The target is TsaE, a tRNA threonylcarbamoyladenosine biosynthesis protein from Weeksellaceae.

Target sequence: MQFKIKQIEDWQEVVDSILPELKHNILLLKGNLGAGKTTFSQFLLKNLGSNDEVSSPTYSIVNEYTTSKGKVFHFDLYRLKNIEEVYDIGIEEYLDNSFLCIIEWPEVYEEELYGLNYHTMSIVNTGENREVSFE

Starting minibinder, 73 residues: GYEERLEEIKKKIKKLIEEAKEAYIAGDKEKYYKLLREILAIKRSAGPFIKEIYVFFRKEHRKARKEAKKALQ

Predicted structure:
């Protein structure tokens, strides 16, 4: 699925389109700093019925949200140096106990997901627009 | 043949996972990390078995981590 973001309200169309297609509890979220990953997450969590304030997990590594569908864990792995640190934060326990895990900067962990089913969203900033792919 | 080589790789990984579990319980993080890096090298070099070895590792490692956390309660 492909989308173009010209204004912040366009994220609602993205969420409306992808929610019925969420078949797996893992969403890898790729994009450079400022691409819109936190904004997307805000729209997604609101539409899942969360009343929690959504903030970037860059420094906390993981934030937890309670939604009408279950627990959502939002990770940012950017600051983790290697796979050992990813295991040390207990990521597998979060995967086991979630409706959805959103994983920003997943490259350090992505290889370990080989053989699992997951979704990937990529956000590319092309200037005033953002191009979004979801699979 | 194929099945014998796959089983040899699985046995090696399973032994390293048990050693990693023991290191984790003992609080020896350096040994735990070293063993995980050894396993990673084996997984990446598994050739035609790479998919099956990643699935095998994930299952066994997850089991071992649950056992280790239970032992530390």
């Amino acid at each position: 699925m492909q989308f173009k973001i010209k204004q912040i309200e366009d994220w609602q169309e993205v969420v409306d389109s992808i929610l019925p297609e969420l078949k797996h509890n893992i969403l890898l979220l790729k994009g450079n700093l400022g691409a819109g990953k936190t904004t997307f997450s805000q729209f997604l969590l609101k539409n899942l019925g969360s009343n929690d304030e959504v903030s970037s997990p860059t420094y906390s590594i993981v934030n937890e949200y309670t939604t009408s569908k279950g627990k959502v864990f939002h990770f940012d792995l950017y600051r983790l140096k290697n796979i050992e640190e990813v295991y040390d934060i207990g990521i597998e326990e979060y995967l086991d106990n979630s409706f959805l895990c959103i994983i920003e900067w997943p490259e350090v962990y992505e290889e370990e997901l080989y053989g699992l089913n997951y979704h990937t969203m990529s956000i590319v900033n092309t200037g005033e627009n953002r191009e979004v792919s979801f699979e | 043949g194929y099945e014998e080589r796959l089983e040899e790789i699985k046995k090696k990984i399973k032994k390293l996972i048990e050693e990693a579990k023991e290191a984790y319980i003992a609080g020896d993080k350096e040994k735990y990390y070293k063993l995980l890096r050894e396993i990673l090298a084996i997984k990446r070099s598994a050739g035609p078995f790479i998919k099956e070895i990643y699935v095998f590792f994930r299952k066994e490692h997850r089991k071992a981590r649950k056992e280790a956390k239970k032992a530390l309660q």

All structures here are computer models, and every effect on binding is predicted from them rather than measured.

The first variant combines Tyr33→Asn and Arg58→Val, and its predicted affinity is lower than the starting binder's. Originally, Tyr33 on the binder's helix 2 rests against target Glu84, while Arg58 on helix 3 hydrogen-bonds to the target backbone at Glu112 and Tyr114 and lies against Leu116. The variant cannot be placed reliably on the target, and either mutation could be responsible. The starting binder remains the template, the best design so far and the one on which each new variant is built.

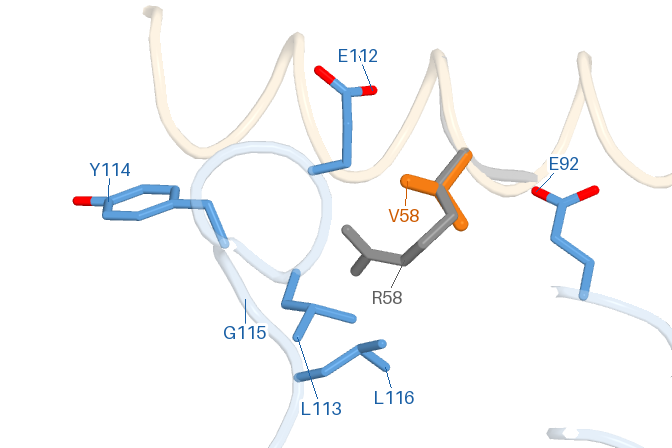
Arg58→Val, overlaid on the template's pose near target Glu112, Tyr114 and Leu116, with the old side chain gray, the new one orange and target residues blue. The close-ups each come from a single predicted structure, whose polar contacts are dashed; the text follows the consensus of the predictions, so the two can differ.

Pairing Tyr33→Leu with Glu52→Asp leaves predicted affinity about the same. Leucine takes over the tyrosine's contact with target Glu84, and binder Leu36 gains one with target Tyr87. Position 52, on helix 3, has no lasting contact with the target as either acid. Neither mutation is kept.

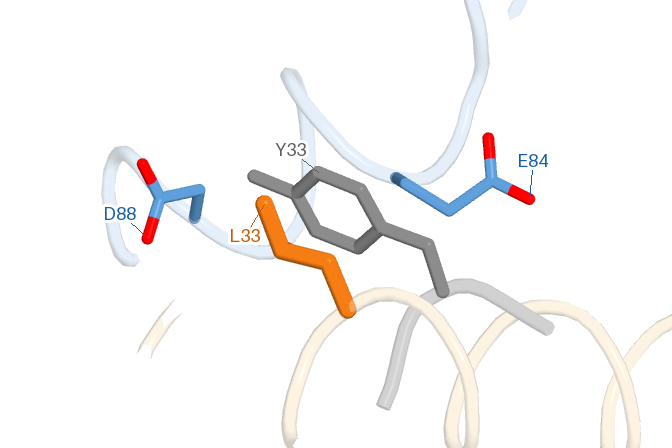
Tyr33→Leu beside target Glu84 and Asp88.

Ile9→Leu, on helix 1, makes no appreciable difference to the modelled interaction. Neither side chain consistently reaches the target, so this exchange of similar hydrophobic residues probably has little opportunity to affect the interface. The template keeps Ile9.

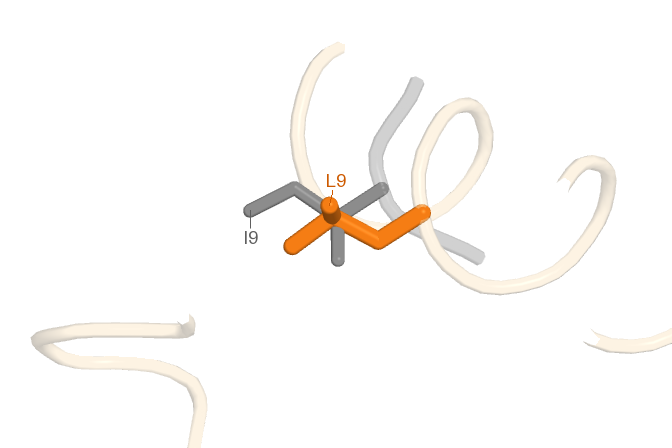
Ile9→Leu, with no target residue close enough to draw.

With Lys43→Arg on helix 2, predicted binding holds level. The lysine forms a salt bridge with target Glu112, and arginine preserves it while adding a hydrogen bond to that residue's backbone. The binder also shifts, bringing its Tyr33, Leu40 and Arg44 against target Ile83, Glu111 and Tyr114, respectively. In exchange, target Glu111 loses its salt bridge with binder Arg44 and its hydrogen bond with binder Tyr54, and binder Lys51 leaves target Tyr114. Gains and losses appear to cancel, and the mutation is set aside.

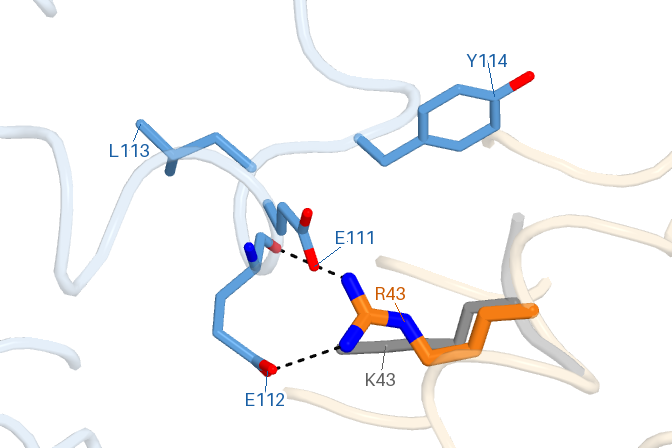
Lys43→Arg near target Glu111, Glu112 and Tyr114, with the old binder overlaid on the new pose.

Tyr33→Leu on its own is predicted to bind about as well as the template. Leucine again sits against target Glu84, while binder Leu36 picks up target Tyr87 and binder Leu40 picks up target Ile83. A sizeable nonpolar side chain seems an adequate substitute for the ring in this design, but it offers no advantage, so Tyr33 stays.

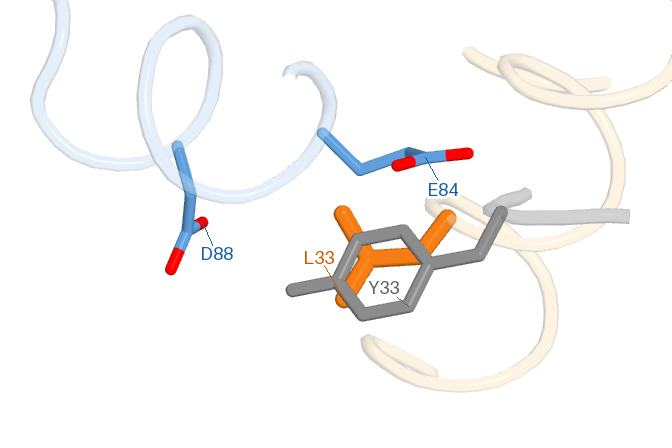
The single mutation Tyr33→Leu, with target Glu84 and Asp88.

Arg44→Thr, also on helix 2, leaves the modelled interaction essentially unchanged. Arginine lies along target Glu111 and pairs with its charge, whereas the short threonine makes no persistent target contact. That salt bridge may be worth little overall, as often happens when water can solvate the separated charges. The template is unchanged.

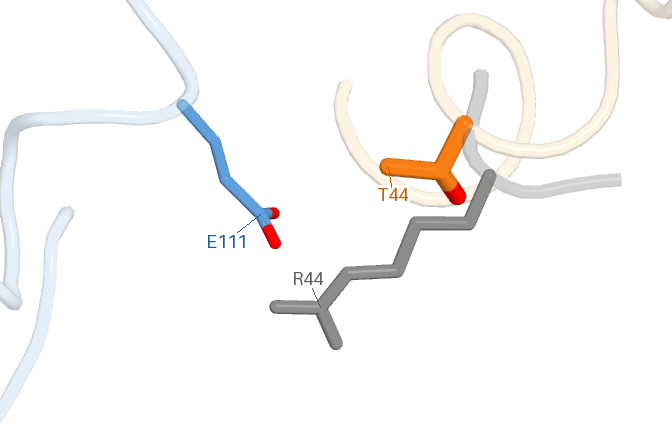
Arg44→Thr next to target Glu111.

Tyr54→Lys, on helix 3, is predicted to diminish binding. The tyrosine nestles against target Glu111, Glu112 and Tyr114 and hydrogen-bonds to Glu111. Lysine might look like a natural partner for those glutamates, yet the variant has no dependable bound arrangement. One reading is that this site needs nonpolar bulk more than another positive charge. The mutation is dropped.

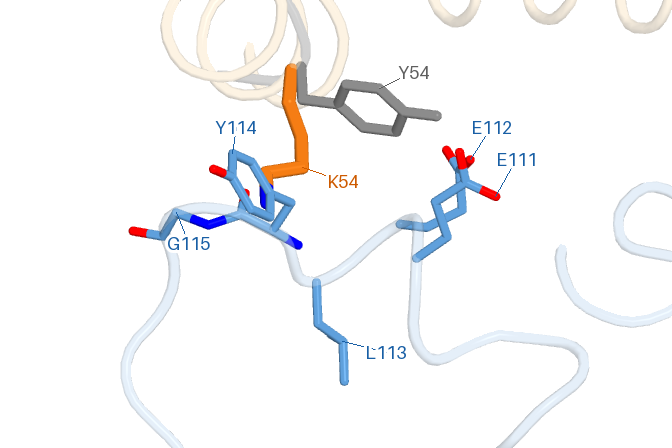
Tyr54→Lys, overlaid on the template's pose near target Glu111, Glu112 and Tyr114.

Leu36→Ile, on helix 2, makes predicted affinity much higher. Both isomers touch target Glu84, so the differences show up in their neighbours: binder Tyr32 now meets target Asp88, binder Tyr33 reaches target Glu85, and binder Leu40 settles against target Ile83. Isoleucine branches closer to the backbone than leucine, and that altered shape may let this face of the helix sit more snugly against the target helix. This variant becomes the template.

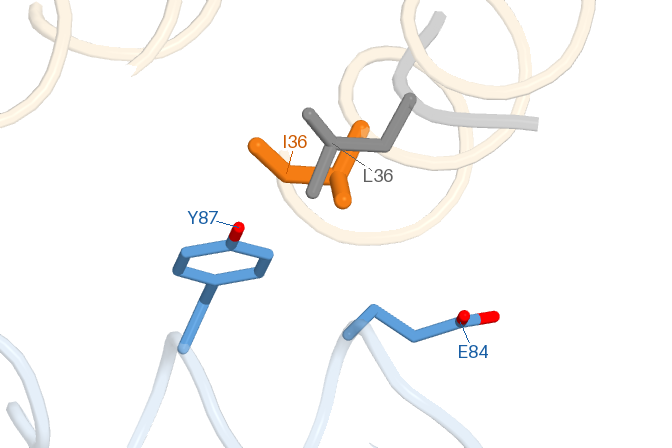
Leu36→Ile beside target Glu84 and Tyr87.

When Tyr32→Phe and Arg37→Pro are introduced together on helix 2, the modelled interface deteriorates sharply. In the template, Tyr32 contacts target Asp88, and Arg37 lies against target Glu84 and forms a salt bridge with it. No trustworthy placement emerges for the variant. Proline removes the charge and tends to disrupt helices, but its effect cannot be separated from the loss of the tyrosine hydroxyl. Both mutations are discarded.

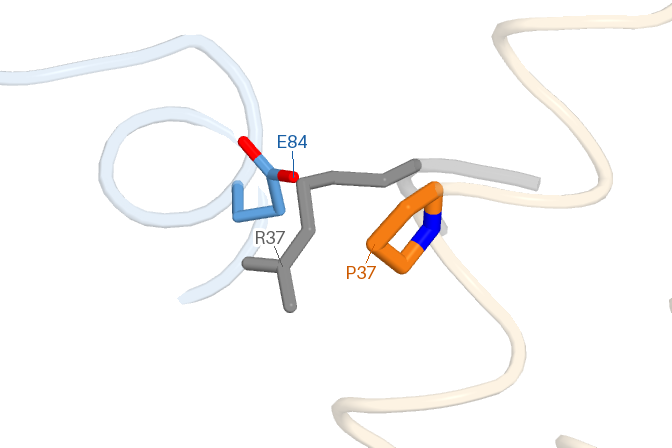
Arg37→Pro next to target Glu84.

Lys43→Tyr gives a far lower predicted affinity. Tyrosine cannot reproduce the lysine's salt bridge to target Glu112, and the binder's position on the target becomes uncertain. Since arginine is tolerated here, the trouble could be either the missing charge or the bulky, rigid ring. The template retains Lys43.

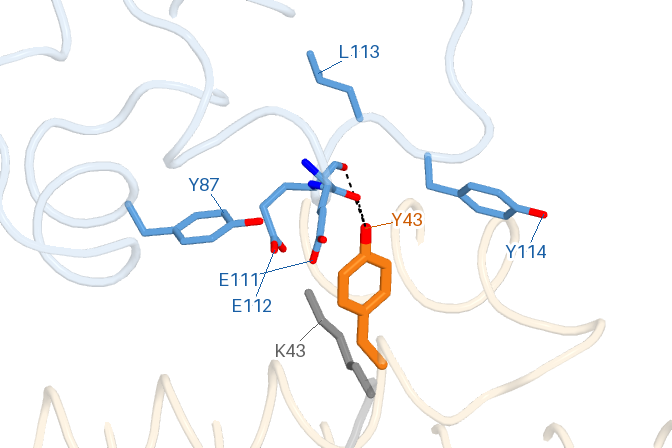
Lys43→Tyr among target Tyr87, Glu111, Glu112 and Tyr114.

With Ile50→Lys and Tyr54→Gly together on helix 3, the modelled interaction gets weaker. Ile50 only grazes target Tyr114, and its lysine replacement forms a salt bridge with target Glu111, although binder Arg44 loses its own bridge to that residue. Glycine, having no side chain, keeps none of the tyrosine's contacts with target Glu111, Glu112 and Tyr114. Elsewhere, binder Leu40, Lys51 and Arg62 come up against target Tyr87, Gly115 and Glu92, respectively. The missing ring and glycine's poor fit to a helix may outweigh these gains, though neither mutation is tested alone. The pair is left behind.

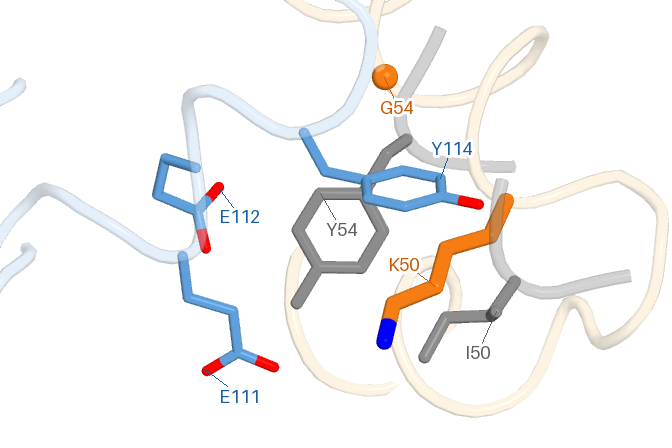
Ile50→Lys and Tyr54→Gly near target Glu111, Glu112 and Tyr114.

Tyr54→Glu is predicted to diminish binding severely. The ring that lies against target Glu111, Glu112 and Tyr114 gives way to an acid, and the model no longer settles on a reliable complex. As with lysine and glycine, nonpolar bulk is lost, and repulsion from the two target glutamates probably adds to the cost. The template stays as it is.

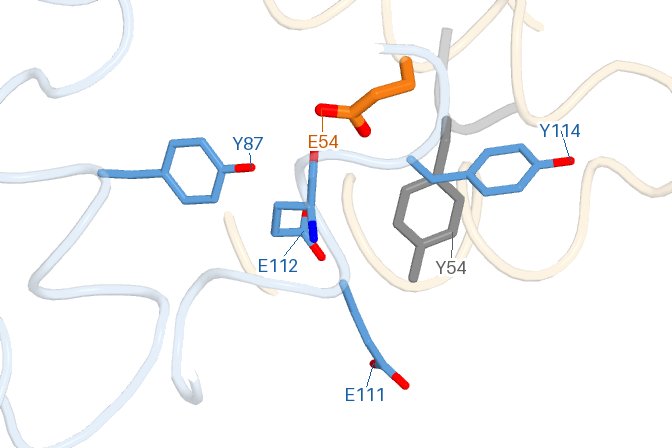
Tyr54→Glu among target Tyr87, Glu111, Glu112 and Tyr114.

Back on helix 2, Lys43→Thr has little net effect on predicted binding. Threonine gives up regular contact with the target, but neighbouring Arg44 takes over the salt bridge with target Glu112. Binder Ile36 and Leu40 also gain contact with target Tyr87, while binder Tyr54 lets go of target Glu111. The charge at position 43 thus looks dispensable, which points to size or shape as the problem with tyrosine there. Threonine is not carried forward.

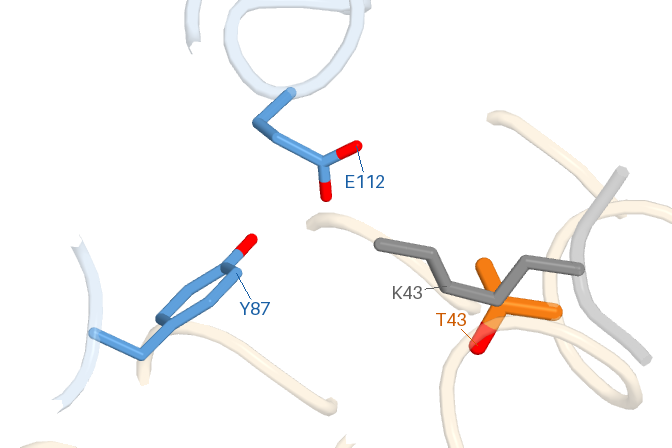
Lys43→Thr beside target Tyr87 and Glu112.

After Arg58→Ile on helix 3, the modelled interaction is much weaker. The long arginine reaches a stretch of target backbone, hydrogen-bonding to it at Glu112 and Tyr114 while resting on Leu116. Isoleucine is shorter and its side chain cannot donate hydrogen bonds, and the variant's placement is too uncertain to interpret. Together with the earlier variant containing valine here, this suggests that the arginine is an important anchor. Arg58 stays.

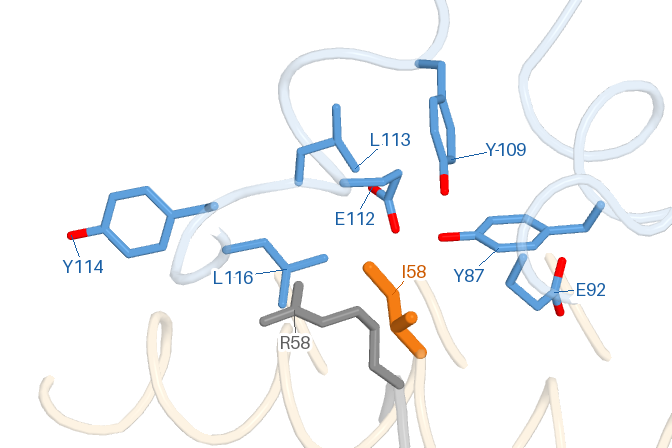
Arg58→Ile near target Glu112, Tyr114 and Leu116.

Tyr33→Asn, this time alone, lowers predicted affinity a great deal. In the current template, the tyrosine spreads across target Glu84, Glu85 and Asp88 and hydrogen-bonds to Asp88. The smaller asparagine merely brushes Glu84, and target Asp88 also loses its salt bridge with binder Lys29 and its contact with binder Tyr32. Given that leucine is tolerated in the starting design, the position seems to need a large side chain with a good packing surface. The mutation is rejected.

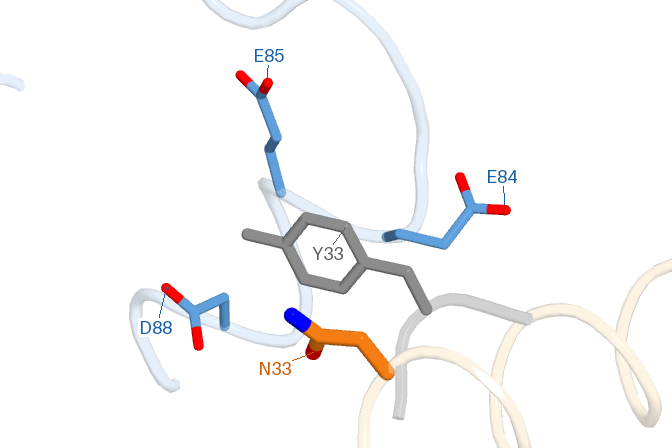
Tyr33→Asn beside target Glu84, Glu85 and Asp88.

One turn earlier on helix 2, Lys29→Met makes the modelled interface deteriorate markedly. Lysine forms a salt bridge with target Asp88, whereas methionine, similar in length but uncharged, hardly meets it. Binder Tyr32 also slips off target Asp88, and binder Tyr33 off target Glu85. Unlike the bridges at positions 43 and 44, this one appears hard to spare, perhaps because it holds the neighbouring tyrosines against the target. The template keeps Lys29.

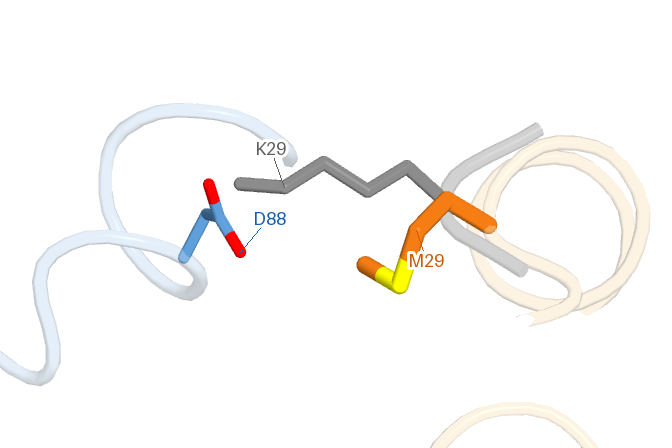
Lys29→Met next to target Asp88.

Leu40→Val, on helix 2, is predicted to boost binding substantially. The smaller valine maintains leucine's contact with target Ile83, and the changes come elsewhere. Binder Arg44 gains a salt bridge with target Glu112, and binder Arg62 lies against target Glu92 and pairs with its charge, while binder Tyr54 loses its hydrogen bond and packing with target Glu111. Trimming this side chain may allow both helices to seat better, though the contacts at position 40 alone do not explain the gain. This variant is the new template.

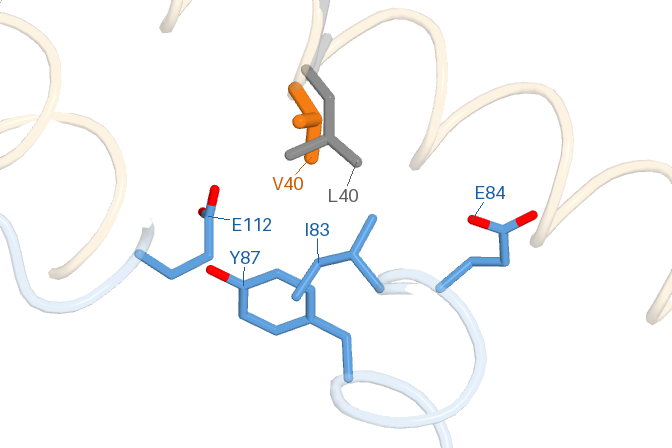
Leu40→Val among target Ile83, Glu84, Tyr87 and Glu112.

Combining Ile50→Lys with Tyr54→Met makes the modelled interaction stronger. Lysine keeps the isoleucine's contact with target Tyr114 and adds a salt bridge to target Glu111. At position 54, tyrosine touches target Glu112 and Tyr114; methionine keeps only Tyr114, while binder Val40 gains contact with Glu112. Methionine plausibly supplies the nonpolar bulk missing from the earlier pairing with glycine, and the tyrosine's hydrogen bond is already absent from this template. Neither mutation can be credited separately, and both are kept.

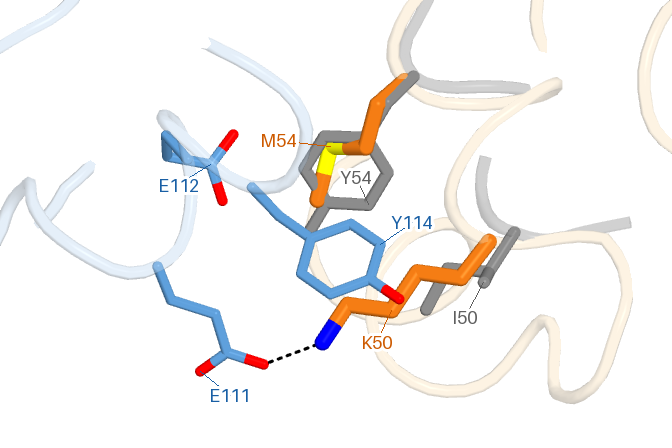
Ile50→Lys and Tyr54→Met near target Glu111, Glu112 and Tyr114.

The best design overall carries Leu36→Ile, Leu40→Val, Ile50→Lys and Tyr54→Met. Its predicted affinity is far higher than the starting binder's, and its interface is modelled with confidence.

Final sequence: GYEERLEEIKKKIKKLIEEAKEAYIAGDKEKYYKLIREIVAIKRSAGPFKKEIMVFFRKEHRKARKEAKKALQ

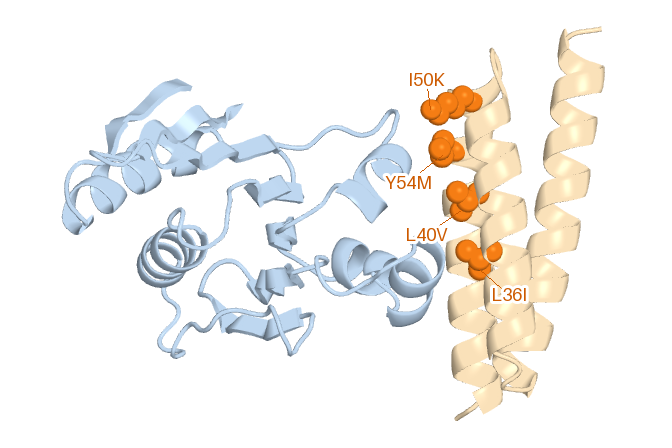
The whole final complex, with the target pale blue, the binder pale orange and the side chains that differ from the start as orange spheres.

The predictions favor a binder that meets this acidic surface with positive charges along helices 2 and 3, arranged around well-fitted nonpolar side chains. On helix 2, they favor Lys29 paired with target Asp88, a large residue such as tyrosine at 33, and the β-branched Ile36 and Val40 against target Ile83, Glu84 and Tyr87. Those two subtle changes of shape bring the largest predicted gains. On helix 3, they favor Arg58 hydrogen-bonded to the target backbone and a sizeable, uncharged residue at 54 against target Tyr114, with the best result coming from Met54 alongside Lys50. Binder Arg37, Arg62 and Lys69 supply further salt bridges, though none is tested on its own.

The charges at binder positions 43 and 44 each look expendable, and conservative swaps away from the interface change little. The models argue against a bulky ring at 43, a small polar residue at 33, a charge or glycine at 54, and nonpolar replacements for Lys29 or Arg58. Proline within helix 2 also looks best avoided, although that evidence comes from a double mutation.